The target was a DUF503 domain-containing protein.

Target sequence: MVVGIARYELVLHAPQNLKEKRGIVRKILGRCRERFPISAAEVGCHDLWQRASIGVAVVVADEAEADSVFARIEEEIDRIGLAEVCDRETEFVHL

Starting antibody Fv, numbered sequentially along each chain (H: heavy, L: light; target residues carry no prefix): VH: QVQLVQSGAEVKKPGASVKVSCKGSGYTLTNAYFHWVRQAPGQRLEWIGEIDTDDLVAKYNQKFKGRVTLTVDISASTAYMELSSLRSEDTAVYYCAREAAREPEEIWGQGTLVTVSS VL: DVVMTQSPLSLPVTPGEPASISCRSSQSPRYKNGRSYVNWYLQKPGQSPQLLIYGTSYRFSGVPDRFSGSGSGTDFTLKISRVEAEDVGVYYCMQRRRGSWTFGQGTKVEIK

Structure prediction before any mutation:
């Protein structure tokens, strides 16, 4: 059993204040939770308008399966068009 | 079991419009993208556009922009592609494909032959 | 505009032999995250396309392990370790970027 963990650093497209930023982040997290079998949350950069840090976790059989889910999440974020993934950090916990 | 069933073959004159349907077998169409792709005789596959079933926003290949409209009727479990101002080079088999993310899932319809002739 | 170029365009094979199909993109499909979204499809005669490989190297559900995908930069490859008679048809690579799909011209695989 593998738990895949990813942290994404996002650059947001032109929010004018924290309220608009939170709206963008909420849409991204909501879409990801609805379309992927994951747990997800905003985990950093809460006070920055144009940045967000989000974390995701998935339970899968092996690392390749986790990475496939991460690849699809990253593509989905790009397709939403409100943010860009500029950095990714991943870890796999084997049980 | 998810299936996509497309409407039957059509014969059209130049300048007319065609609307092709793509019906899911009893599934709701949420949490997916519907793509439309065509294949002229002896030619490669050509992407026409996609529609997001959640926000109903469509994106189009620029080649078709202005002539194509993609829609989804969620209550009828049906996606539609309407192509206007038909030309003879629009003669092709038109496919719909459903892309869903929960598991990697991509399902294609059987294709709809559209023939444009005078 | 992105162009996907396949090689060869025709590939006669003998069952049991390996086969390899190349696909070159005119622009790297690689995102800033380091990923490339290149799919491979088989279109059997008279059928709609069926997905074999997505995300460059992930096998789609139910696809035999004799099929594998690889690649980076602008160069992508589909390999069939041992061709079977049921593998005949036209193979397409496809690049996906920002929702848009761009197909290669196809490679016809047939038994010689």
């Amino acid at each position: 059993m593998v738990v895949g963990i990813a942290r994404y650093e996002l650059v947001l497209h032109a929010p004018q204040n924290l309220k608009e930023k939170r709206g963008i982040v909420r849409k991204i997290l909501g879409r990801c939770r609805e379309r992927f079998p994951i747990s997800a949350a905003e985990v950093g950069c809460h006070d920055l308008w144009q940045r967000a840090s989000i974390g995701v976790a998935v339970v899968v059989a092996d690392e390749a399966e986790a990475d496939s889910v991460f690849a699809r999440i990253e593509e989905e974020i790009d397709r939403i068009g409100l943010a860009e993934v500029c950095d990714r950090e991943t870890e796999f916990v084997h049980l | 079991q998810v299936q996509l069933v497309q409407s039957g073959a059509e014969v059209k004159k130049p300048g007319a419009s065609v609307k092709v349907s793509c019906k899911g077998s009893g599934y709701t169409l949420t949490n997916a993208y519907f793509h439309w792709v065509r294949q002229a005789p002896g030619q490669r596959l050509e992407w026409i556009g996609e529609i997001d079933t959640d926000d109903l926003v469509a994106k189009y290949n620029q080649k078709f922009k202005g002539r194509v409209t993609l829609t989804v009727d969620i209550s009828a479990s049906t996606a539609y592609m309407e192509l206007s101002s038909l030309r003879s080079e629009d003669t092709a088999v038109y496919y719909c494909a459903r892309e869903a993310a929960r598991e990697p899932e991509e399902i294609w319809g059987q294709g709809t032959l559209v023939t444009v002739s005078s | 505009d992105v162009v996907m170029t396949q090689s060869p365009l025709s590939l006669p094979v003998t069952p049991g032999e390996p086969a390899s199909i190349s696909c070159r993109s005119s622009q790297s499909p690689r995102y800033k995250n380091g990923r490339s979204y290149v799919n491979w499809y088989l279109q059997k005669p008279g059928q709609s396309p069926q997905l074999l490989i997505y995300g460059t190297s992930y096998r789609f559900s139910g696809v035999p392990d004799r099929f594998s995908g690889s690649g980076s930069g602008t160069d992508f490859t589909l390999k069939i370790s041992r061709v079977e008679a049921e593998d005949v048809g036209v193979y397409y690579c496809m690049q996906r970027r920002r929702g848009s799909w761009t197909f290669g011209q196809g490679t016809k695989v047939e038994i010689k």

All structures and binding outcomes here were predicted by computer, not measured.

## Mutant 1: H:D52G

Against the target, H:D52G was predicted to perform far worse than the starting design. In CDR-H2, H:Asp52 had formed salt bridges with Arg31 and Arg35 on a target helix. The mutant could not be placed reliably, so any explanation was tentative: glycine removed the charge, but may also have made the loop too flexible.

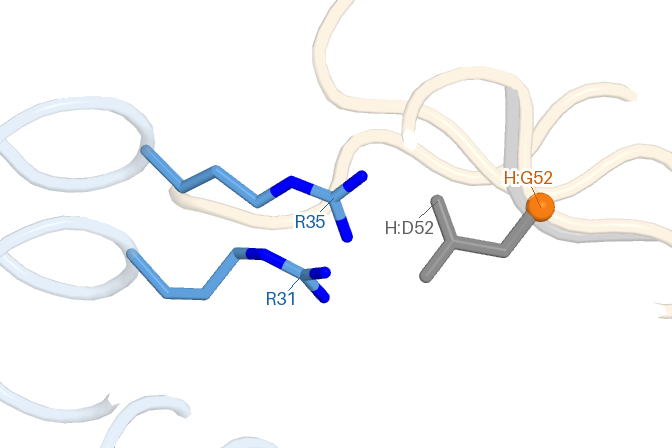
H:D52G laid onto the earlier pose near Arg31 and Arg35, with the old side chain gray, the new residue orange and target residues blue. Here and below, any dashes link polar atoms that lie close in one sampled model; the description keeps to bonds found in a majority of the models.

## Mutant 2: H:A32H

With H:A32H present, predicted binding appeared unaffected. H:Ala32 in CDR-H1 had only grazed Arg35, and histidine found no lasting partner. Contacts shifted elsewhere without net benefit, and the swap was not kept.

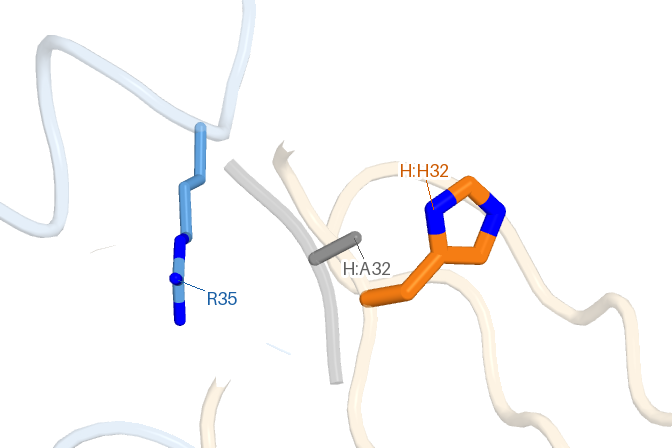
H:A32H beside the target's Arg35.

## Mutant 3: H:Y33E

The computed binding outlook for H:Y33E was strongly negative. H:Tyr33 in CDR-H1 had hydrogen-bonded to Arg31, Arg35 and Glu76 while resting against Arg35, Glu76 and Arg79. Glutamate yielded no dependable pose. Despite the nearby arginines, it probably could not replace the ring's packing, and Glu76 may have repelled it.

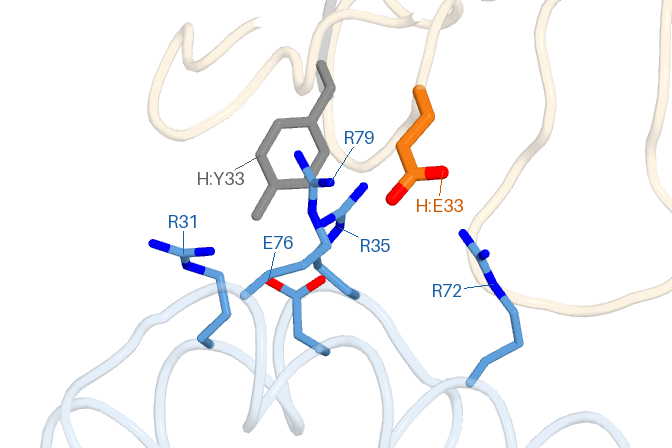
H:Y33E among the target's Arg31, Arg35, Arg72, Glu76 and Arg79.

## Mutant 4: L:Y37F

The L:Y37F mutant looked like an improvement in predicted binding. In CDR-L1, L:Tyr37 had hydrogen-bonded to the Ala71 backbone and packed against Ala71 and Glu75. Phenylalanine instead lay along Glu74, Glu75 and Asp78. Losing the hydroxyl may have freed the ring to settle on the carbon portions of these acidic helix residues. This became the working design.

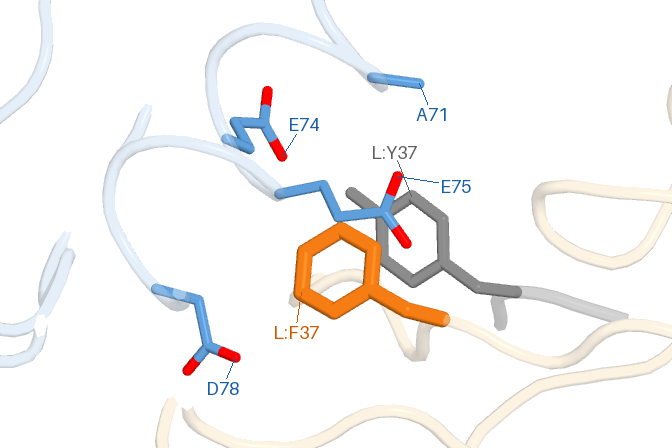
L:Y37F with the target's Ala71, Glu74, Glu75 and Asp78.

## Mutant 5: L:R35K/L:Y54D/L:Y58N

With L:R35K/L:Y54D/L:Y58N swapped in, the antibody ended up a far weaker predicted binder. L:Arg35 in CDR-L1 had bridged to both Asp67 and Glu74, whereas lysine merely brushed Ala71. In CDR-L2, asparagine lost the hold of L:Tyr58 on Asp67 and Ser68. Framework residue L:Tyr54 had lightly touched Ser68, and its replacement gained a salt bridge to Arg72. The losses apparently outweighed that gain, though no single swap could be blamed.

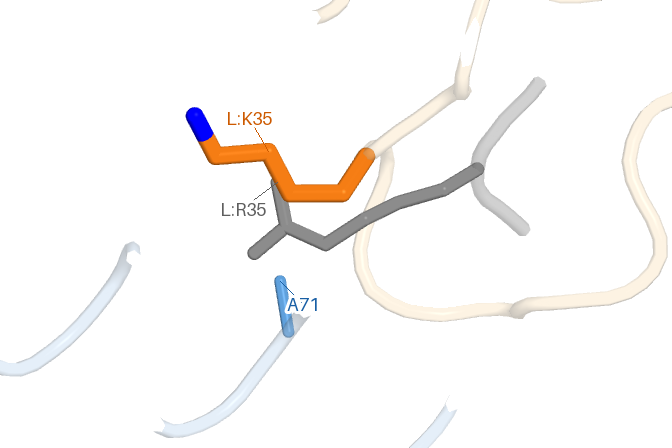
L:R35K near the target's Ala71, with the old binder laid onto the new pose.

## Mutant 6: L:F37L

Mutant L:F37L was modelled as a compromised binder relative to the working design. Leucine touched the same Glu74, Glu75 and Asp78 as phenylalanine, so its partners alone did not explain the drop. A flat ring may have covered this helix better than a branched chain, and some heavy-chain packing on Arg35 also disappeared.

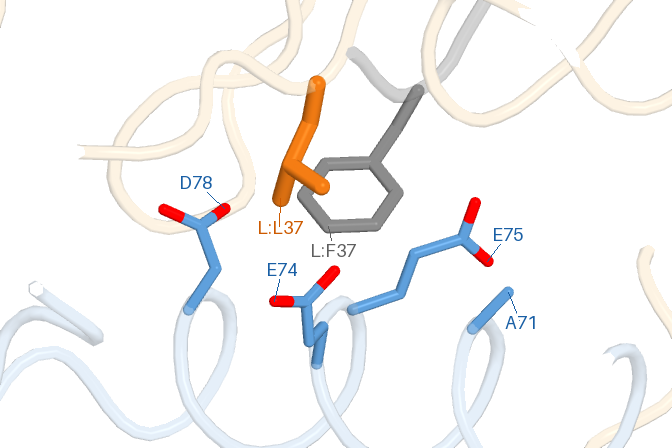
L:F37L with the target's Ala71, Glu74, Glu75 and Asp78.

## Mutant 7: H:A101F

Against the target, H:A101F was predicted to perform better than the working design. This CDR-H3 position leaned on Arg35 before and after, but a ring plausibly offered the long arginine more surface, perhaps with a cation–π attraction. The gain came even though H:Tyr33 stopped packing against Arg35 and H:Asp52 lost its bridge to Arg31. The swap was carried forward.

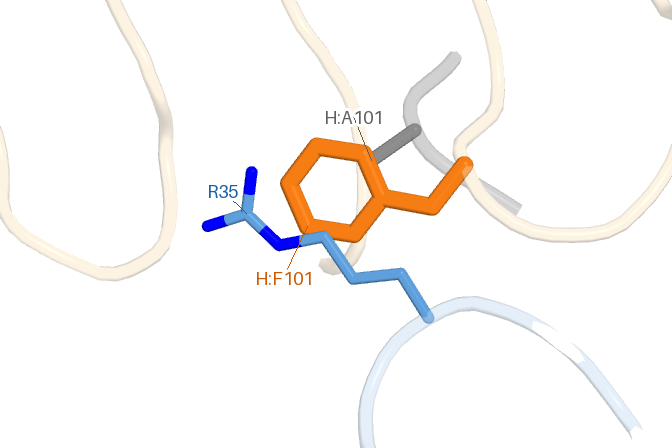
H:A101F beside the target's Arg35.

## Mutant 8: H:D54N/L:Y58F/L:R96S

In the presence of H:D54N/L:Y58F/L:R96S, computed binding appeared enhanced. H:Asp54 in CDR-H2 had paired with Arg35 but sat near the like-charged Glu34, and asparagine only skimmed both. L:Phe58 gave up tyrosine's hydrogen bond to Asp67 while staying against Asp67, Ser68 and Ala71. In CDR-L3, L:Arg96 had bridged to Glu75 but lay close to Arg79, whereas serine simply hydrogen-bonded to Glu75.

Relief of two repulsions may have repaid the lost salt bridges, although the individual contributions could not be separated. All three swaps entered the working design.

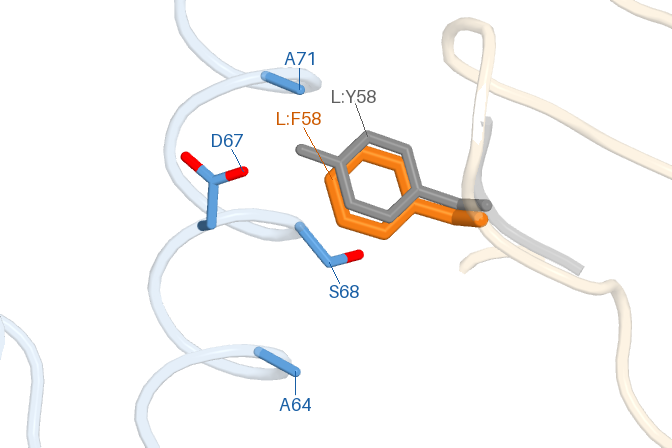
L:Y58F with the target's Ala64, Asp67, Ser68 and Ala71.

## Mutant 9: L:W101R

The predicted binding outlook for L:W101R was neutral. L:Trp101 in CDR-L3 had no persistent target contact to lose. Arginine brought a positive charge near Arg79 without an evident penalty, and tryptophan stayed.

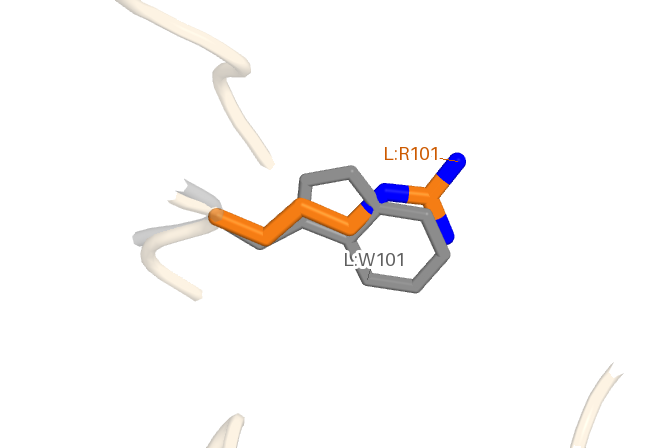
L:W101R, with no target residue close enough to draw.

## Mutant 10: L:G99H

The L:G99H mutant looked like a step backward in modelled binding. L:Gly99 in CDR-L3 had scarcely reached Asp78 and Arg79, while histidine hydrogen-bonded to the Arg79 backbone. However, L:Tyr31 moved from Glu84 to Val85, Asp87 and Arg88 along the target's strand, and L:Asn33 lost its bond to Asp87. The added bulk may have cost more in CDR-L1 than it earned locally.

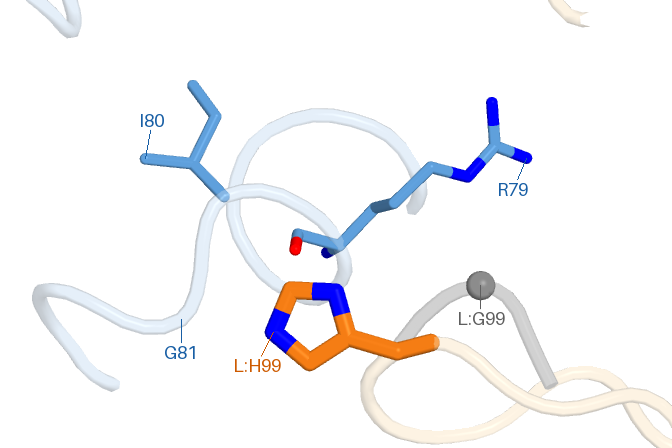
L:G99H near the target's Arg79, Ile80 and Gly81.

## Mutant 11: H:A32S

With H:A32S swapped in, the antibody was expected to bind much like the working design. Neither alanine nor serine engaged the target steadily. Neighbouring H:Tyr33 regained a hydrogen bond to Arg31 without apparent benefit, and the swap was left out.

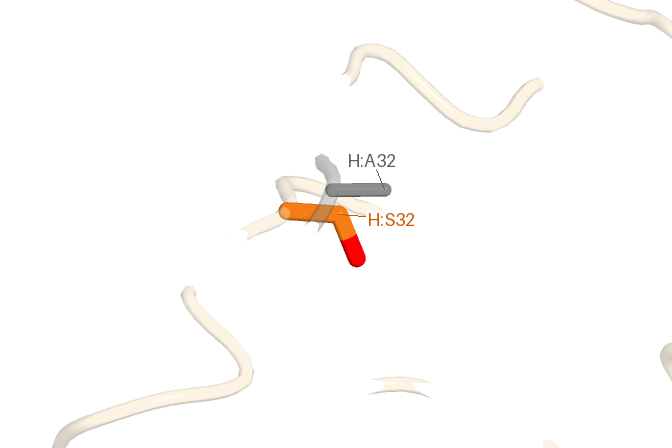
H:A32S, with no target residue within drawing range.

## Mutant 12: H:D52S

Mutant H:D52S behaved in the predictions as an equivalent of the working design. Serine lost the salt bridge to Arg35, but H:Glu99 formed one instead, and the H:Ala100 backbone also bonded to that arginine. Aspartate was retained, yet its charge seemed dispensable here. Glycine's earlier failure might have reflected loop flexibility, or the different set of contacts in the starting design.

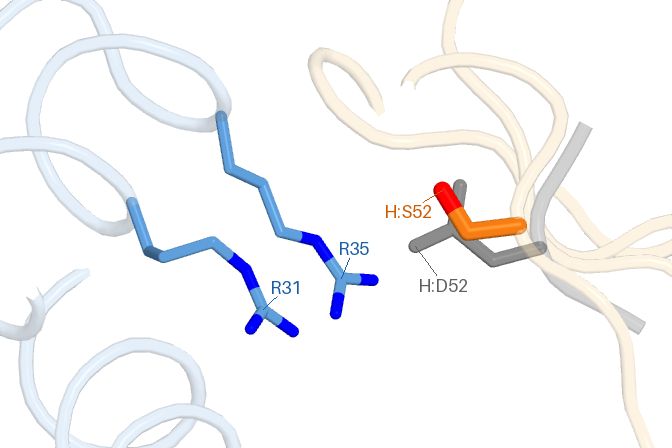
H:D52S near the target's Arg31 and Arg35.

## Mutant 13: L:S96V

Against the target, L:S96V was predicted to perform on par with the working design. Valine exchanged serine's hydrogen bond to Glu75 for packing against the same residue, suggesting that either small, uncharged side chain would serve. Serine remained.

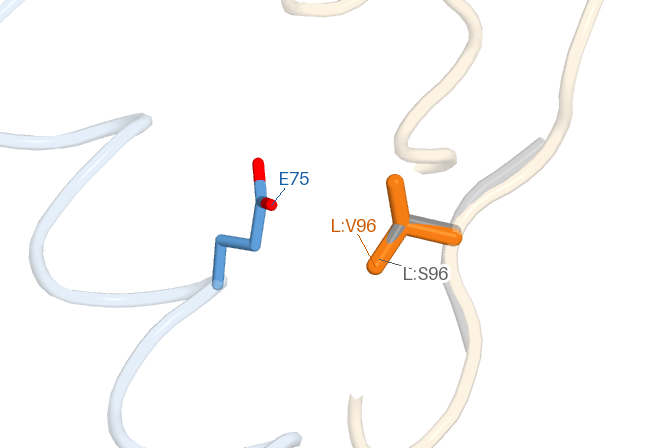
L:S96V beside the target's Glu75.

## Mutant 14: H:A32S/H:A58T/L:R97D

In the presence of H:A32S/H:A58T/L:R97D, modelled binding appeared unchanged. The two heavy-chain positions, in CDR-H1 and CDR-H2, lacked stable target contacts before and after. L:Arg97 in CDR-L3 had just brushed Asp78, and aspartate put a like charge there, perhaps too peripherally to matter. None was adopted.

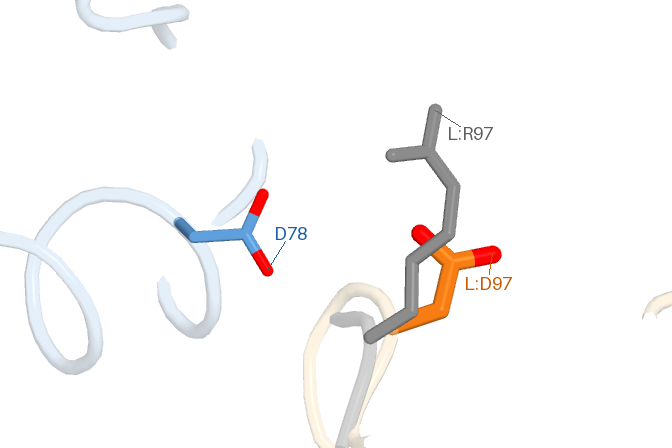
L:R97D near the target's Asp78.

## Mutant 15: L:F37H

The computed binding outlook for L:F37H was negative. Histidine stayed against Glu74 and Glu75 but no longer covered Asp78, and CDR-L1 lost contacts with Glu84, Asp87 and Arg88. New salt bridges elsewhere did not compensate. Together with tyrosine and leucine, this suggested a preference for a ring that was both aromatic and nonpolar.

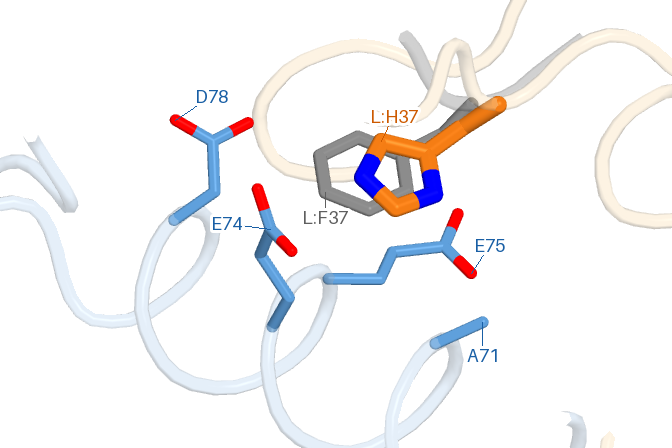
L:F37H with the target's Ala71, Glu74, Glu75 and Asp78.

## Mutant 16: H:E99Y

The H:E99Y mutant looked like a wash for predicted binding. H:Glu99 in CDR-H3 had bridged to Arg79 while lying near the like-charged Glu75. Tyrosine removed both attraction and repulsion, resting against Arg79 and hydrogen-bonding to Arg72. The trade apparently balanced, and glutamate was kept.

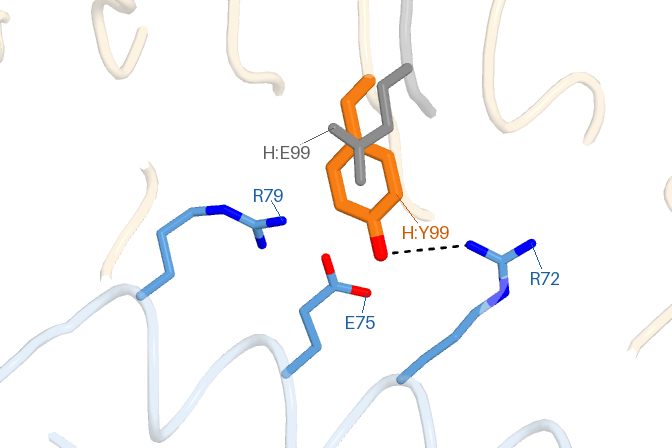
H:E99Y among the target's Arg72, Glu75 and Arg79.

## Mutant 17: L:F58H

With L:F58H swapped in, the antibody ended up a much weaker predicted binder. Phenylalanine had spanned Asp67, Ser68 and Ala71, but histidine held only Ser68, and L:Asn33 lost its backbone hydrogen bond to Arg88. The smaller, more polar ring probably covered this patch poorly, consistent with the contacts lost by asparagine in mutant 5.

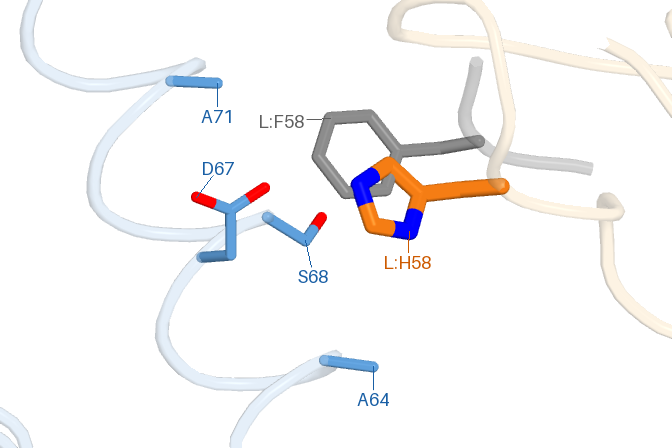
L:F58H with the target's Ala64, Asp67, Ser68 and Ala71.

## The final design

The best design combined L:Y37F, H:A101F and H:D54N/L:Y58F/L:R96S. It was predicted to bind far better than the start, with a confidently modelled interface.

Final sequence: VH: QVQLVQSGAEVKKPGASVKVSCKGSGYTLTNAYFHWVRQAPGQRLEWIGEIDTNDLVAKYNQKFKGRVTLTVDISASTAYMELSSLRSEDTAVYYCAREAFREPEEIWGQGTLVTVSS VL: DVVMTQSPLSLPVTPGEPASISCRSSQSPRYKNGRSFVNWYLQKPGQSPQLLIYGTSFRFSGVPDRFSGSGSGTDFTLKISRVEAEDVGVYYCMQSRRGSWTFGQGTKVEIK

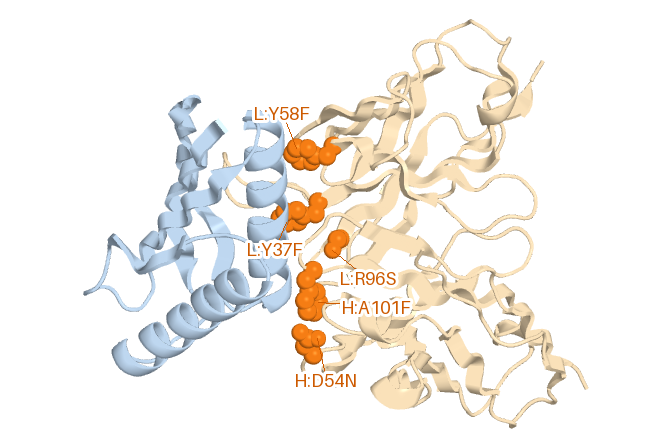
The final complex, with the target pale blue, the binder pale orange and side chains that differ from the start as orange spheres.

## What the target wanted

The predictions favored aromatic rings laid against the target's charged helices: phenylalanine at L:37 over Glu74, Glu75 and Asp78, a six-membered ring at L:58 over Asp67, Ser68 and Ala71, and phenylalanine at H:101 on Arg35. H:Tyr33 supplied both packing and hydrogen bonds among Arg35, Glu76 and Arg79.

Complementary charges surrounded these rings, with H:Glu50 at Arg79, H:Asp55 at Arg31, and L:Arg35 at Asp67 and Glu74, although none of these was tested alone. Aspartate or serine served at H:52. Where a charge met both a partner and a like charge, neutral residues were accommodated, including asparagine at H:54 and serine or valine at L:96.

The predictions argued against glycine at H:52, glutamate at H:33, leucine or histidine at L:37, and histidine at L:58 or L:99. An extra hydrogen bond or salt bridge did not ensure better predicted binding when established packing was disturbed.